The chemical problem at this site is to satisfy polar groups and cover greasy ones with the same stretch of binder. The target, a transcriptional regulator from Bacilli, presents strands and a helix where isoleucines and aromatic rings lie among acidic and amide side chains. The binder is a 126-residue nanobody, numbered sequentially along its chain. Every structure and outcome here is computed, so all claims about binding are predictions rather than measurements.

Target sequence: MIIADGYAYEVIENVREGFQEDAFIARYSDILTKYDYIVGDWGYGQLRLKGFFDDKNQKSTFDTKISTIQDYLYEYCNFGCAYFIVHKTGRAPEQKKEPIIAQQTEAEEPVETVE

Starting nanobody: DVQLVESGGGLVQAGGSLRVSCAASGRTGRVKTMGWFRQAPGKEREFVAAIRLSGGSTYYADSVKGRFTISRDSAKNTVYLQMNSLKPEDTAVYYCAASFLSLLIPPSNEGLYYYWGQGTQVTVSS

The predicted pose of the binder on its target:
């Protein structure tokens, strides 16, 4: 489960190890919260995120329907680049470890420090 | 391009069995998932079953679990749907669908399938 901006996501496609959680979080923007799916691709060397709606979602337009995702991947990487797709599953659980207080560097410490 | 051709539809009495098949041809090398959807008159198209071509993982709608089995011929891009214990409510046009995506979660959203067959009619009489 991946959490971004209060929403939970699950990885439904991960090609050539394209999904990197830290890169996804770094590129995530609150304008993406409205979409049902987010595709991430490395076709131009930097992670790009694009949102898509379920085809039946009334907010969808001809270029944001999920049924067009395969045309997008063909255009931007000919299925030859690293990419991933995540699906929004709902609101994230309210609870998270409250150790993340004010922005103290607590956010990235756990991996580099021995506890 | 990928072409999907369904076959094996027909009329069967309730409680009977039927097997439909779907042959994929053309540039099938990128197809990673194949599945079946169905549409009864006046209803929206609904997911029935899917199989990932690598590894063979299968998924079923709750309404058909235990009665239907999806399988594939490992030597070719052909999938089968064995339908047992058929009921009148199984009456529908059955569509084969294919995707470039492996679909790591239950692959029930029809928008994730890029190619579609013309459908084959299955009619279950009482």
């Amino acid at each position: 489960m991946i959490i971004a901006d209060g929403y939970a996501y699950e990885v439904i496609e991960n090609v050539r190890e394209g999904f990197q959680e830290d890169a996804f979080i770094a590129r995530y923007s609150d304008i993406l919260t409205k979409y049902d799916y987010i595709v991430g691709d490395w076709g131009y060397g930097q992670l790009r995120l694009k949102g898509f709606f379920d085809d039946k979602n009334q907010k969808s337009t001809f270029d944001t329907k999920i049924s067009t995702i395969q045309d997008y991947l063909y255009e931007y990487c000919n299925f030859g680049c690293a990419y991933f797709i995540v699906h929004k599953t709902g609101r994230a659980p309210e609870q998270k470890k409250e150790p993340i207080i004010a922005q103290q560097t607590e956010a990235e410490e756990p991996v580099e420090t021995v506890e | 391009d990928v072409q999907l051709v369904e076959s094996g539809g027909g009329l069967v009495q309730a409680g009977g069995s039927l097997r439909v098949s779907c042959a994929a041809s053309g540039r099938t090398g990128r197809v990673k998932t194949m599945g079946w959807f169905r549409q009864a008159p006046g209803k929206e198209r609904e997911f029935v079953a899917a199989i990932r071509l690598s590894g063979g993982s299968t998924y079923y709608a709750d309404s058909v679990k235990g009665r239907f089995t999806i399988s594939r011929d490992s030597a070719k891009n052909t999938v089968y749907l064995q339908m047992n214990s058929l009921k009148p409510e199984d009456t529908a046009v059955y569509y084969c669908a294919a995707s470039f995506l492996s679909l790591l979660i239950p692959p029930s959203n029809e928008g994730l399938y890029y190619y579609w067959g013309q459908g084959t009619q299955v009619t279950v009489s009482s």

In the starting model, CDR3 makes most of the contacts. Its residues 101 to 105 lie against the target's strands, chiefly around Ile12 and Glu13, while Phe100, Leu112 and Tyr114 meet the helix bearing the target's Gln70. The nanobody's framework Glu44 adds a salt bridge to the target's Lys56. A script chooses the replacements, making each mutant from the working design, the best one so far.

For Leu104Tyr/Asn109Tyr, the predicted verdict is an impaired binder. The nanobody's Leu104 shares a main-chain hydrogen bond with the target's Ile12 and rests against Ile12 and Glu13, while its Asn109 hydrogen-bonds to the target's Tyr37 and Asp54. The mutant cannot be placed reliably on the target. Either ring might crowd its site, and we cannot separate the two.

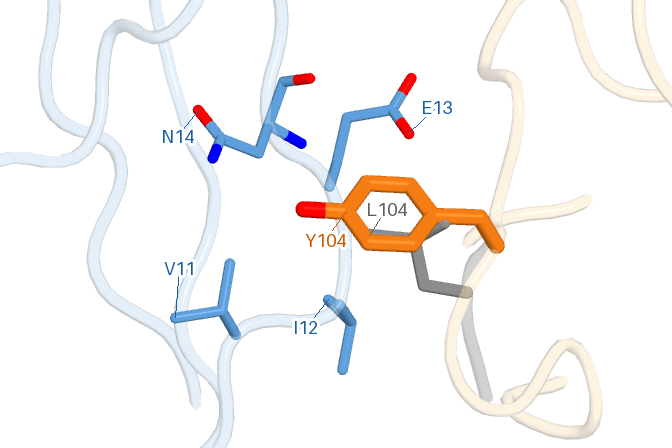
Leu104Tyr beside target residues Val11 to Asn14, with the old side chain gray, the new one orange and the target's residues blue. In every panel, a dashed line is a polar contact in that particular model; the text goes by what most predictions agree on, which may be fewer bonds.

The computed call for Leu104Phe/Glu110Tyr/Gly111Pro is a loss of binding. In the working design, Glu110 has no lasting target contact and Gly111 only grazes the target's Ile66 and Ser67. The mutant's position is uncertain. A ring at 104 is again suspect, but proline could equally distort a loop that needs glycine's flexibility.

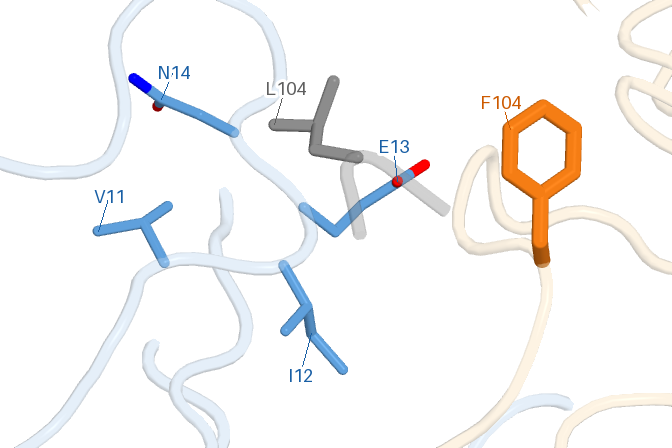
Leu104Phe, laid onto the earlier design's pose, near target residues Val11 to Asn14.

Leu104Pro alone is predicted to weaken binding, and yields no dependable complex. Proline lacks an amide hydrogen and restricts the backbone, which could upset the pairing with the target's Ile12. Taken with the aromatic mutants, this suggests that leucine suits both the main-chain geometry and the available space.

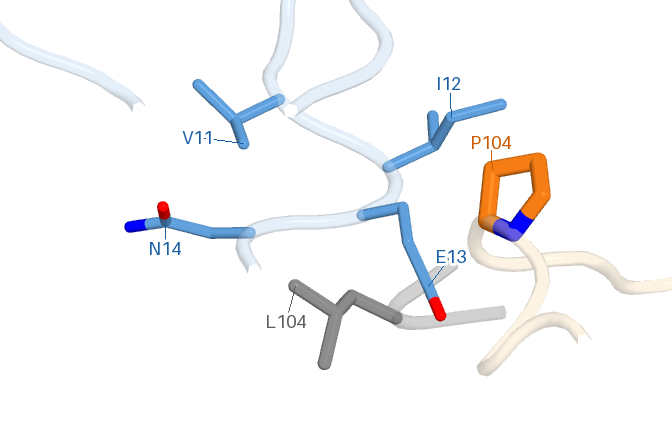
Leu104Pro, laid onto the earlier design's pose, with target residues Val11 to Asn14.

Under Leu101Ile/Tyr114Val, the modelled affinity moves downward. The nanobody's Leu101 nestles against the target's Glu13 and Ile85, and its Tyr114 lies along Gln70 and Asp71, hydrogen-bonding to the latter. No convincing pose emerges for the mutant. Valine cannot supply that hydrogen bond, and isoleucine branches closer to the backbone than leucine, so either could be responsible.

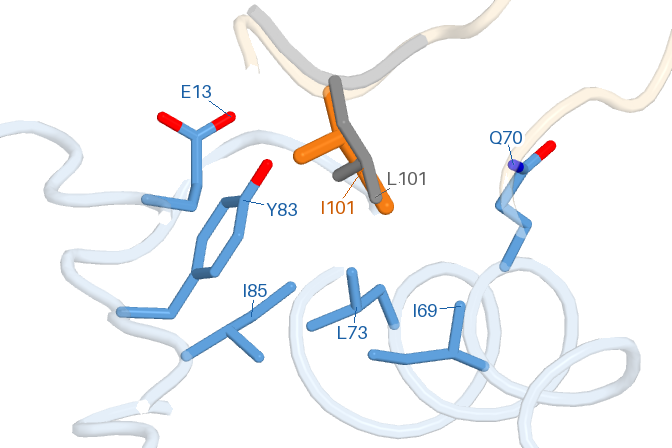
Leu101Ile among target residues Glu13, Ile69, Gln70, Leu73, Tyr83 and Ile85.

According to the structural model, Leu103Ser decreases binding and leaves the docking unresolved. The contacts do not explain this, since Leu103 bonds to the target's Glu13 through its backbone, which serine retains. Perhaps the leucine helps hold the loop in shape.

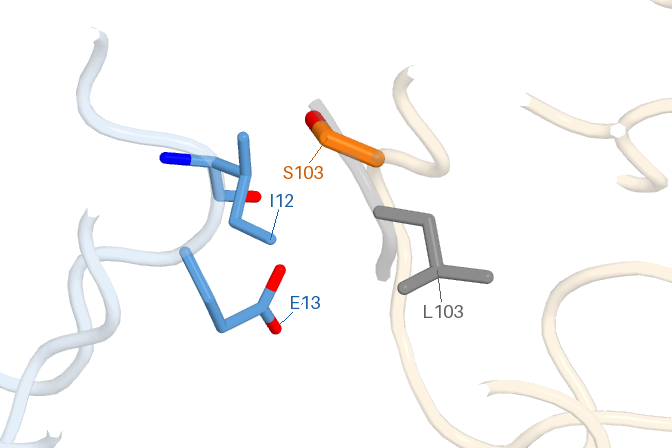
Leu103Ser next to the target's Ile12 and Glu13.

Ser102Tyr/Ile105Ser/Tyr114Arg is predicted to be an improved binder, and becomes the working design. Tyr102 keeps serine's backbone hydrogen bond to the target's Glu13 and adds packing against Glu13 and Val15. Ser105 only brushes the target's Glu10 and Ile12, where isoleucine made firm contact. Arg114 trades tyrosine's packing and hydrogen bond for a salt bridge to the target's Asp71. The extra covered surface and the charge pair plausibly outweigh the lost packing, though no single replacement can take the credit.

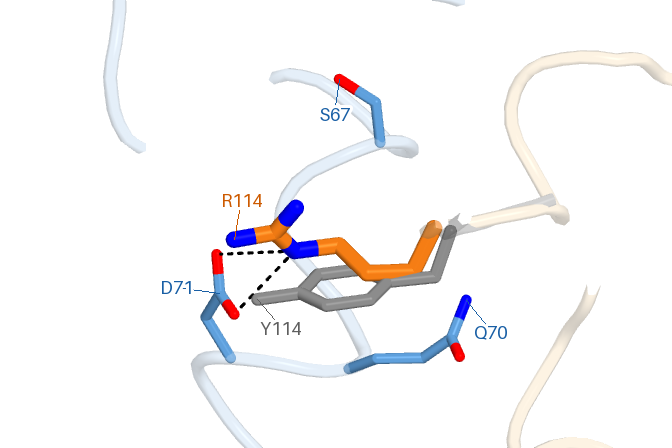
Tyr114Arg with the target's Ser67, Gln70 and Asp71.

For Phe100Leu, the computed call is a gain, and the leucine is carried forward. Both residues hydrogen-bond through the backbone to the target's Gln70 and lean on its Phe79, so the contacts offer no clear reason. An aliphatic side chain may simply settle here at least as comfortably as a rigid ring.

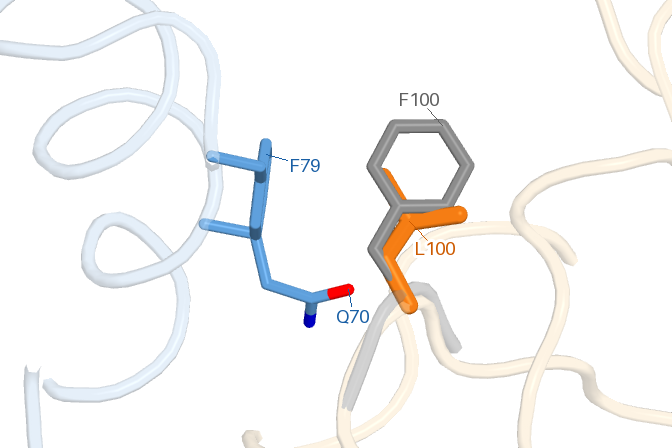
Phe100Leu beside the target's Gln70 and Phe79.

Arg30Tyr/Leu101His/Leu112Ile is expected to weaken binding greatly. In the working design, Arg30 of CDR1 hydrogen-bonds to the target's Asn78, including its backbone. Leu101 sits against the target's Glu13, Gln70 and Ile85, while Leu112 covers Ile12 and Ile66 and bonds through its backbone to Gln70. The mutant finds no trustworthy placement. A polar ring may be ill suited to the partly greasy site at 101, but the other replacements disturb contacts too.

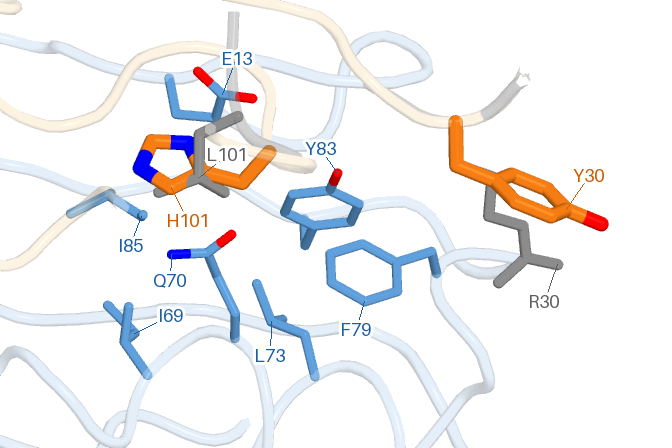
Leu101His, from the mutant also carrying Arg30Tyr, laid onto the earlier design's pose near the target's Glu13, Gln70, Phe79 and Ile85.

With Leu101Met, the predicted affinity falls sharply. Methionine is hydrophobic and similar in size, yet the contacts with the target's Glu13, Gln70 and Ile85 give way to an uncertain pose. This isolates position 101. I infer that the site selects for leucine's particular forked shape, which also fits the isoleucine and histidine mutants.

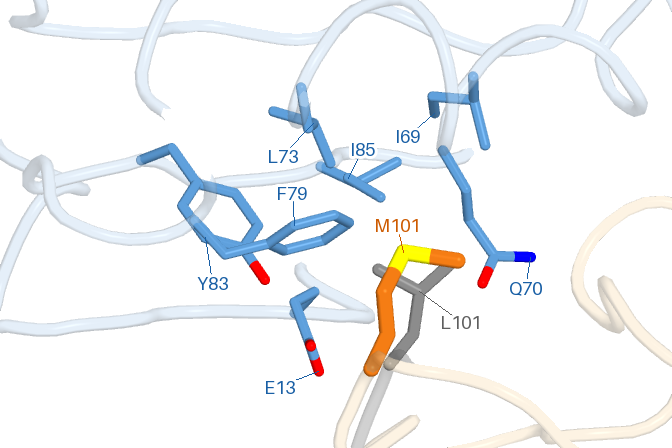
Leu101Met surrounded by the target's Glu13, Ile69, Gln70, Leu73, Phe79, Tyr83 and Ile85.

The model has Ser99Pro/Leu101Pro decreasing binding by a large margin, with no well-defined complex. The nanobody's Ser99 only skims the target's Gln70, so losing Leu101 could be explanation enough. The prolines would also constrain the chain on both sides of Leu100 and its backbone hydrogen bond.

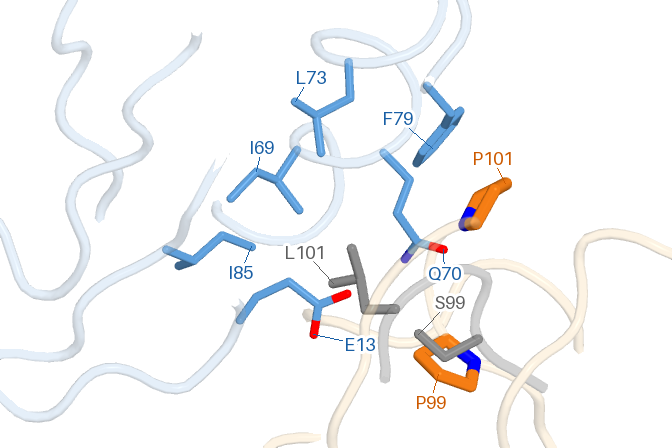
Leu101Pro, from the mutant also carrying Ser99Pro, laid onto the earlier design's pose near the target's Glu13, Gln70, Phe79 and Ile85.

The predicted verdict on Ser99Pro/Leu103Pro/Asn109Ile is a badly impaired binder. Its pose is unreliable, and there are several possible causes. Proline at 99 may stiffen the base of CDR3, and proline at 103 may disrupt the backbone bond to the target's Glu13. Isoleucine at 109 has no polar side-chain group to offer the target's Tyr37 and Asp54.

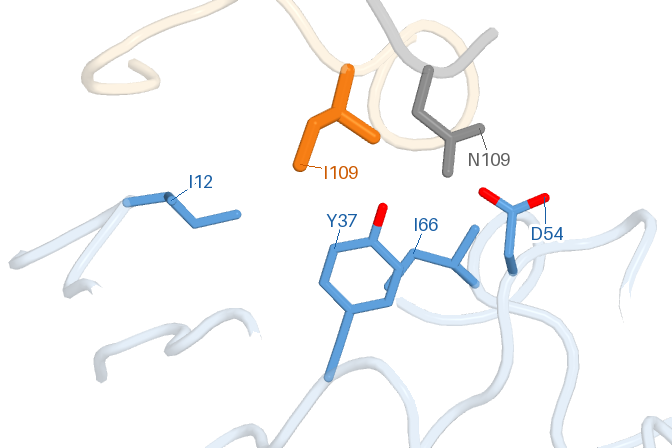
Asn109Ile with the target's Ile12, Tyr37, Asp54 and Ile66.

Ser99Tyr is computed to bring a large loss. Serine's light touch on the target's Gln70 might suggest room to grow, but the mutant has no credible docking. Along with the proline mutants, this suggests that the base of the loop needs a small residue that leaves the backbone unconstrained.

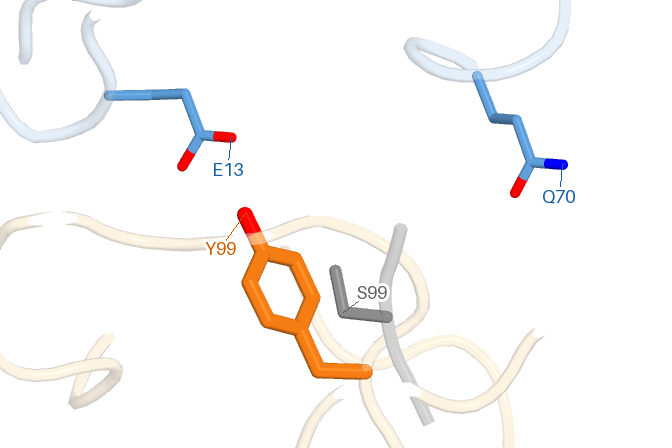
Ser99Tyr near the target's Glu13 and Gln70.

Leu100Met leaves predicted binding about as it is, so the working design keeps leucine. Methionine preserves the backbone bond to the target's Gln70 and the contact with Phe79, and adds packing on Gln70 without evident benefit. Position 100 seems much more tolerant of hydrophobic shape than its neighbour 101.

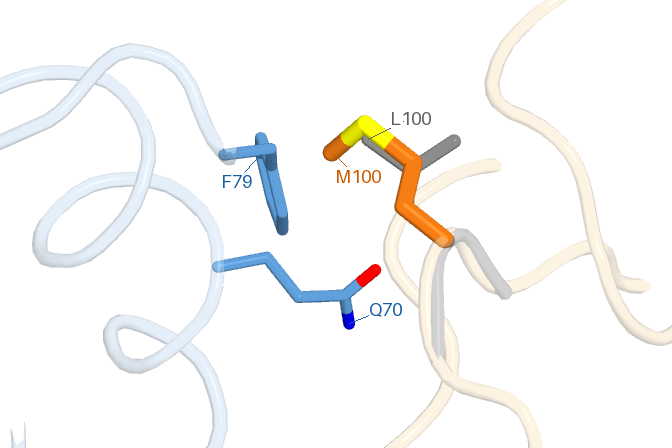
Leu100Met beside the target's Gln70 and Phe79.

Under Gly29Phe/Tyr113Leu, the modelled affinity moves upward, and both replacements join the working design. Position 29 in CDR1 makes no persistent target contact before or after, and leucine at 113 only grazes the target's Gln70, as tyrosine did. The unchanged Ser99, however, now hydrogen-bonds to Gln70. A subtle settling of the loops could account for this, but we cannot say which replacement produces it.

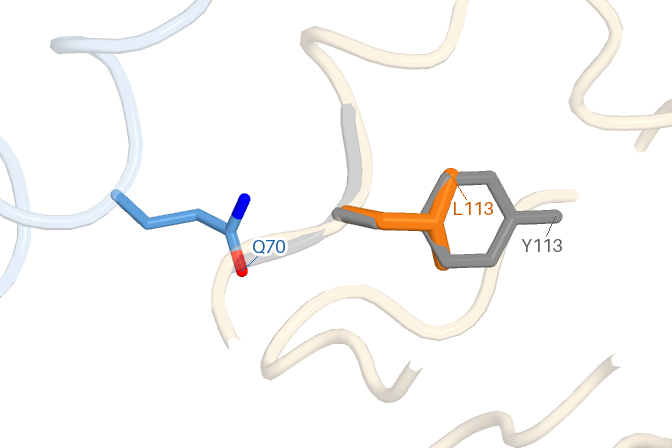
Tyr113Leu next to the target's Gln70.

According to the model, Gly55Asp increases binding, and it is retained. Neither glycine nor aspartate at this CDR2 position has a stable contact with the target, so the interface does not explain the gain. An effect on loop conformation or overall charge is possible, but conjectural.

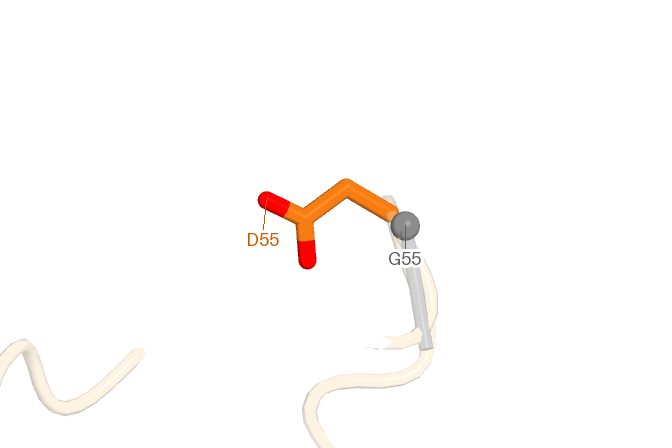
Gly55Asp, with no target residue close enough to be drawn.

The best design overall therefore carries Gly29Phe/Gly55Asp/Phe100Leu/Ser102Tyr/Ile105Ser/Tyr113Leu/Tyr114Arg. It is predicted to bind far better than the starting nanobody, and its interface is modelled with confidence.

Final nanobody: DVQLVESGGGLVQAGGSLRVSCAASGRTFRVKTMGWFRQAPGKEREFVAAIRLSDGSTYYADSVKGRFTISRDSAKNTVYLQMNSLKPEDTAVYYCAASLLYLLSPPSNEGLLRYWGQGTQVTVSS

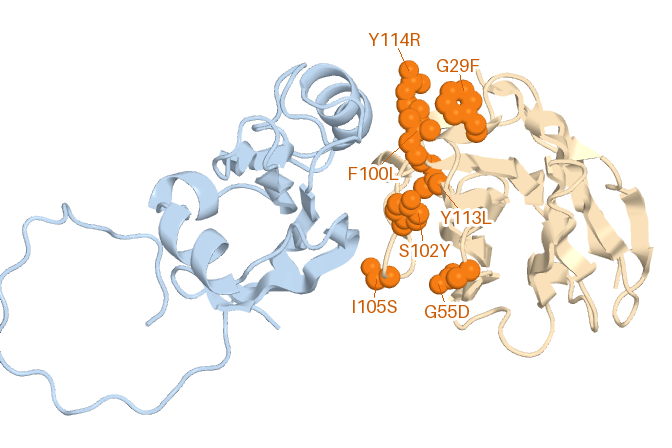
The final complex, with the target pale blue, the binder pale orange and the side chains that differ from the start as orange spheres.

Against this target, the predictions favor a CDR3 whose backbone hydrogen-bonds to the target's Ile12 and Glu13 through positions 102 to 104, and to its Gln70 through 100 and 112. They favor leucine at 101 against the target's Ile85, and keeping the leucines at 103 and 104. Position 100 takes leucine or methionine beside the target's Phe79, while 99 appears to need a small polar residue near Gln70. Tyrosine at 102 over the target's Val15 and arginine at 114 opposite its Asp71 are favored as a set with serine at 105.

The final model also keeps the nanobody's Leu112 on the target's Ile12 and Ile66, Asn109 with Tyr37 and Asp54, Arg30 with Tyr74 and Asn78, and Glu44 with Lys56, although none is tested alone. The predictions argue against reshaping Leu101, shrinking Leu103, or putting bulk at 99 or proline at 104. On evidence from combined replacements only, they also disfavor rings at 104, large or nonpolar residues at 109, and the other prolines tried in CDR3.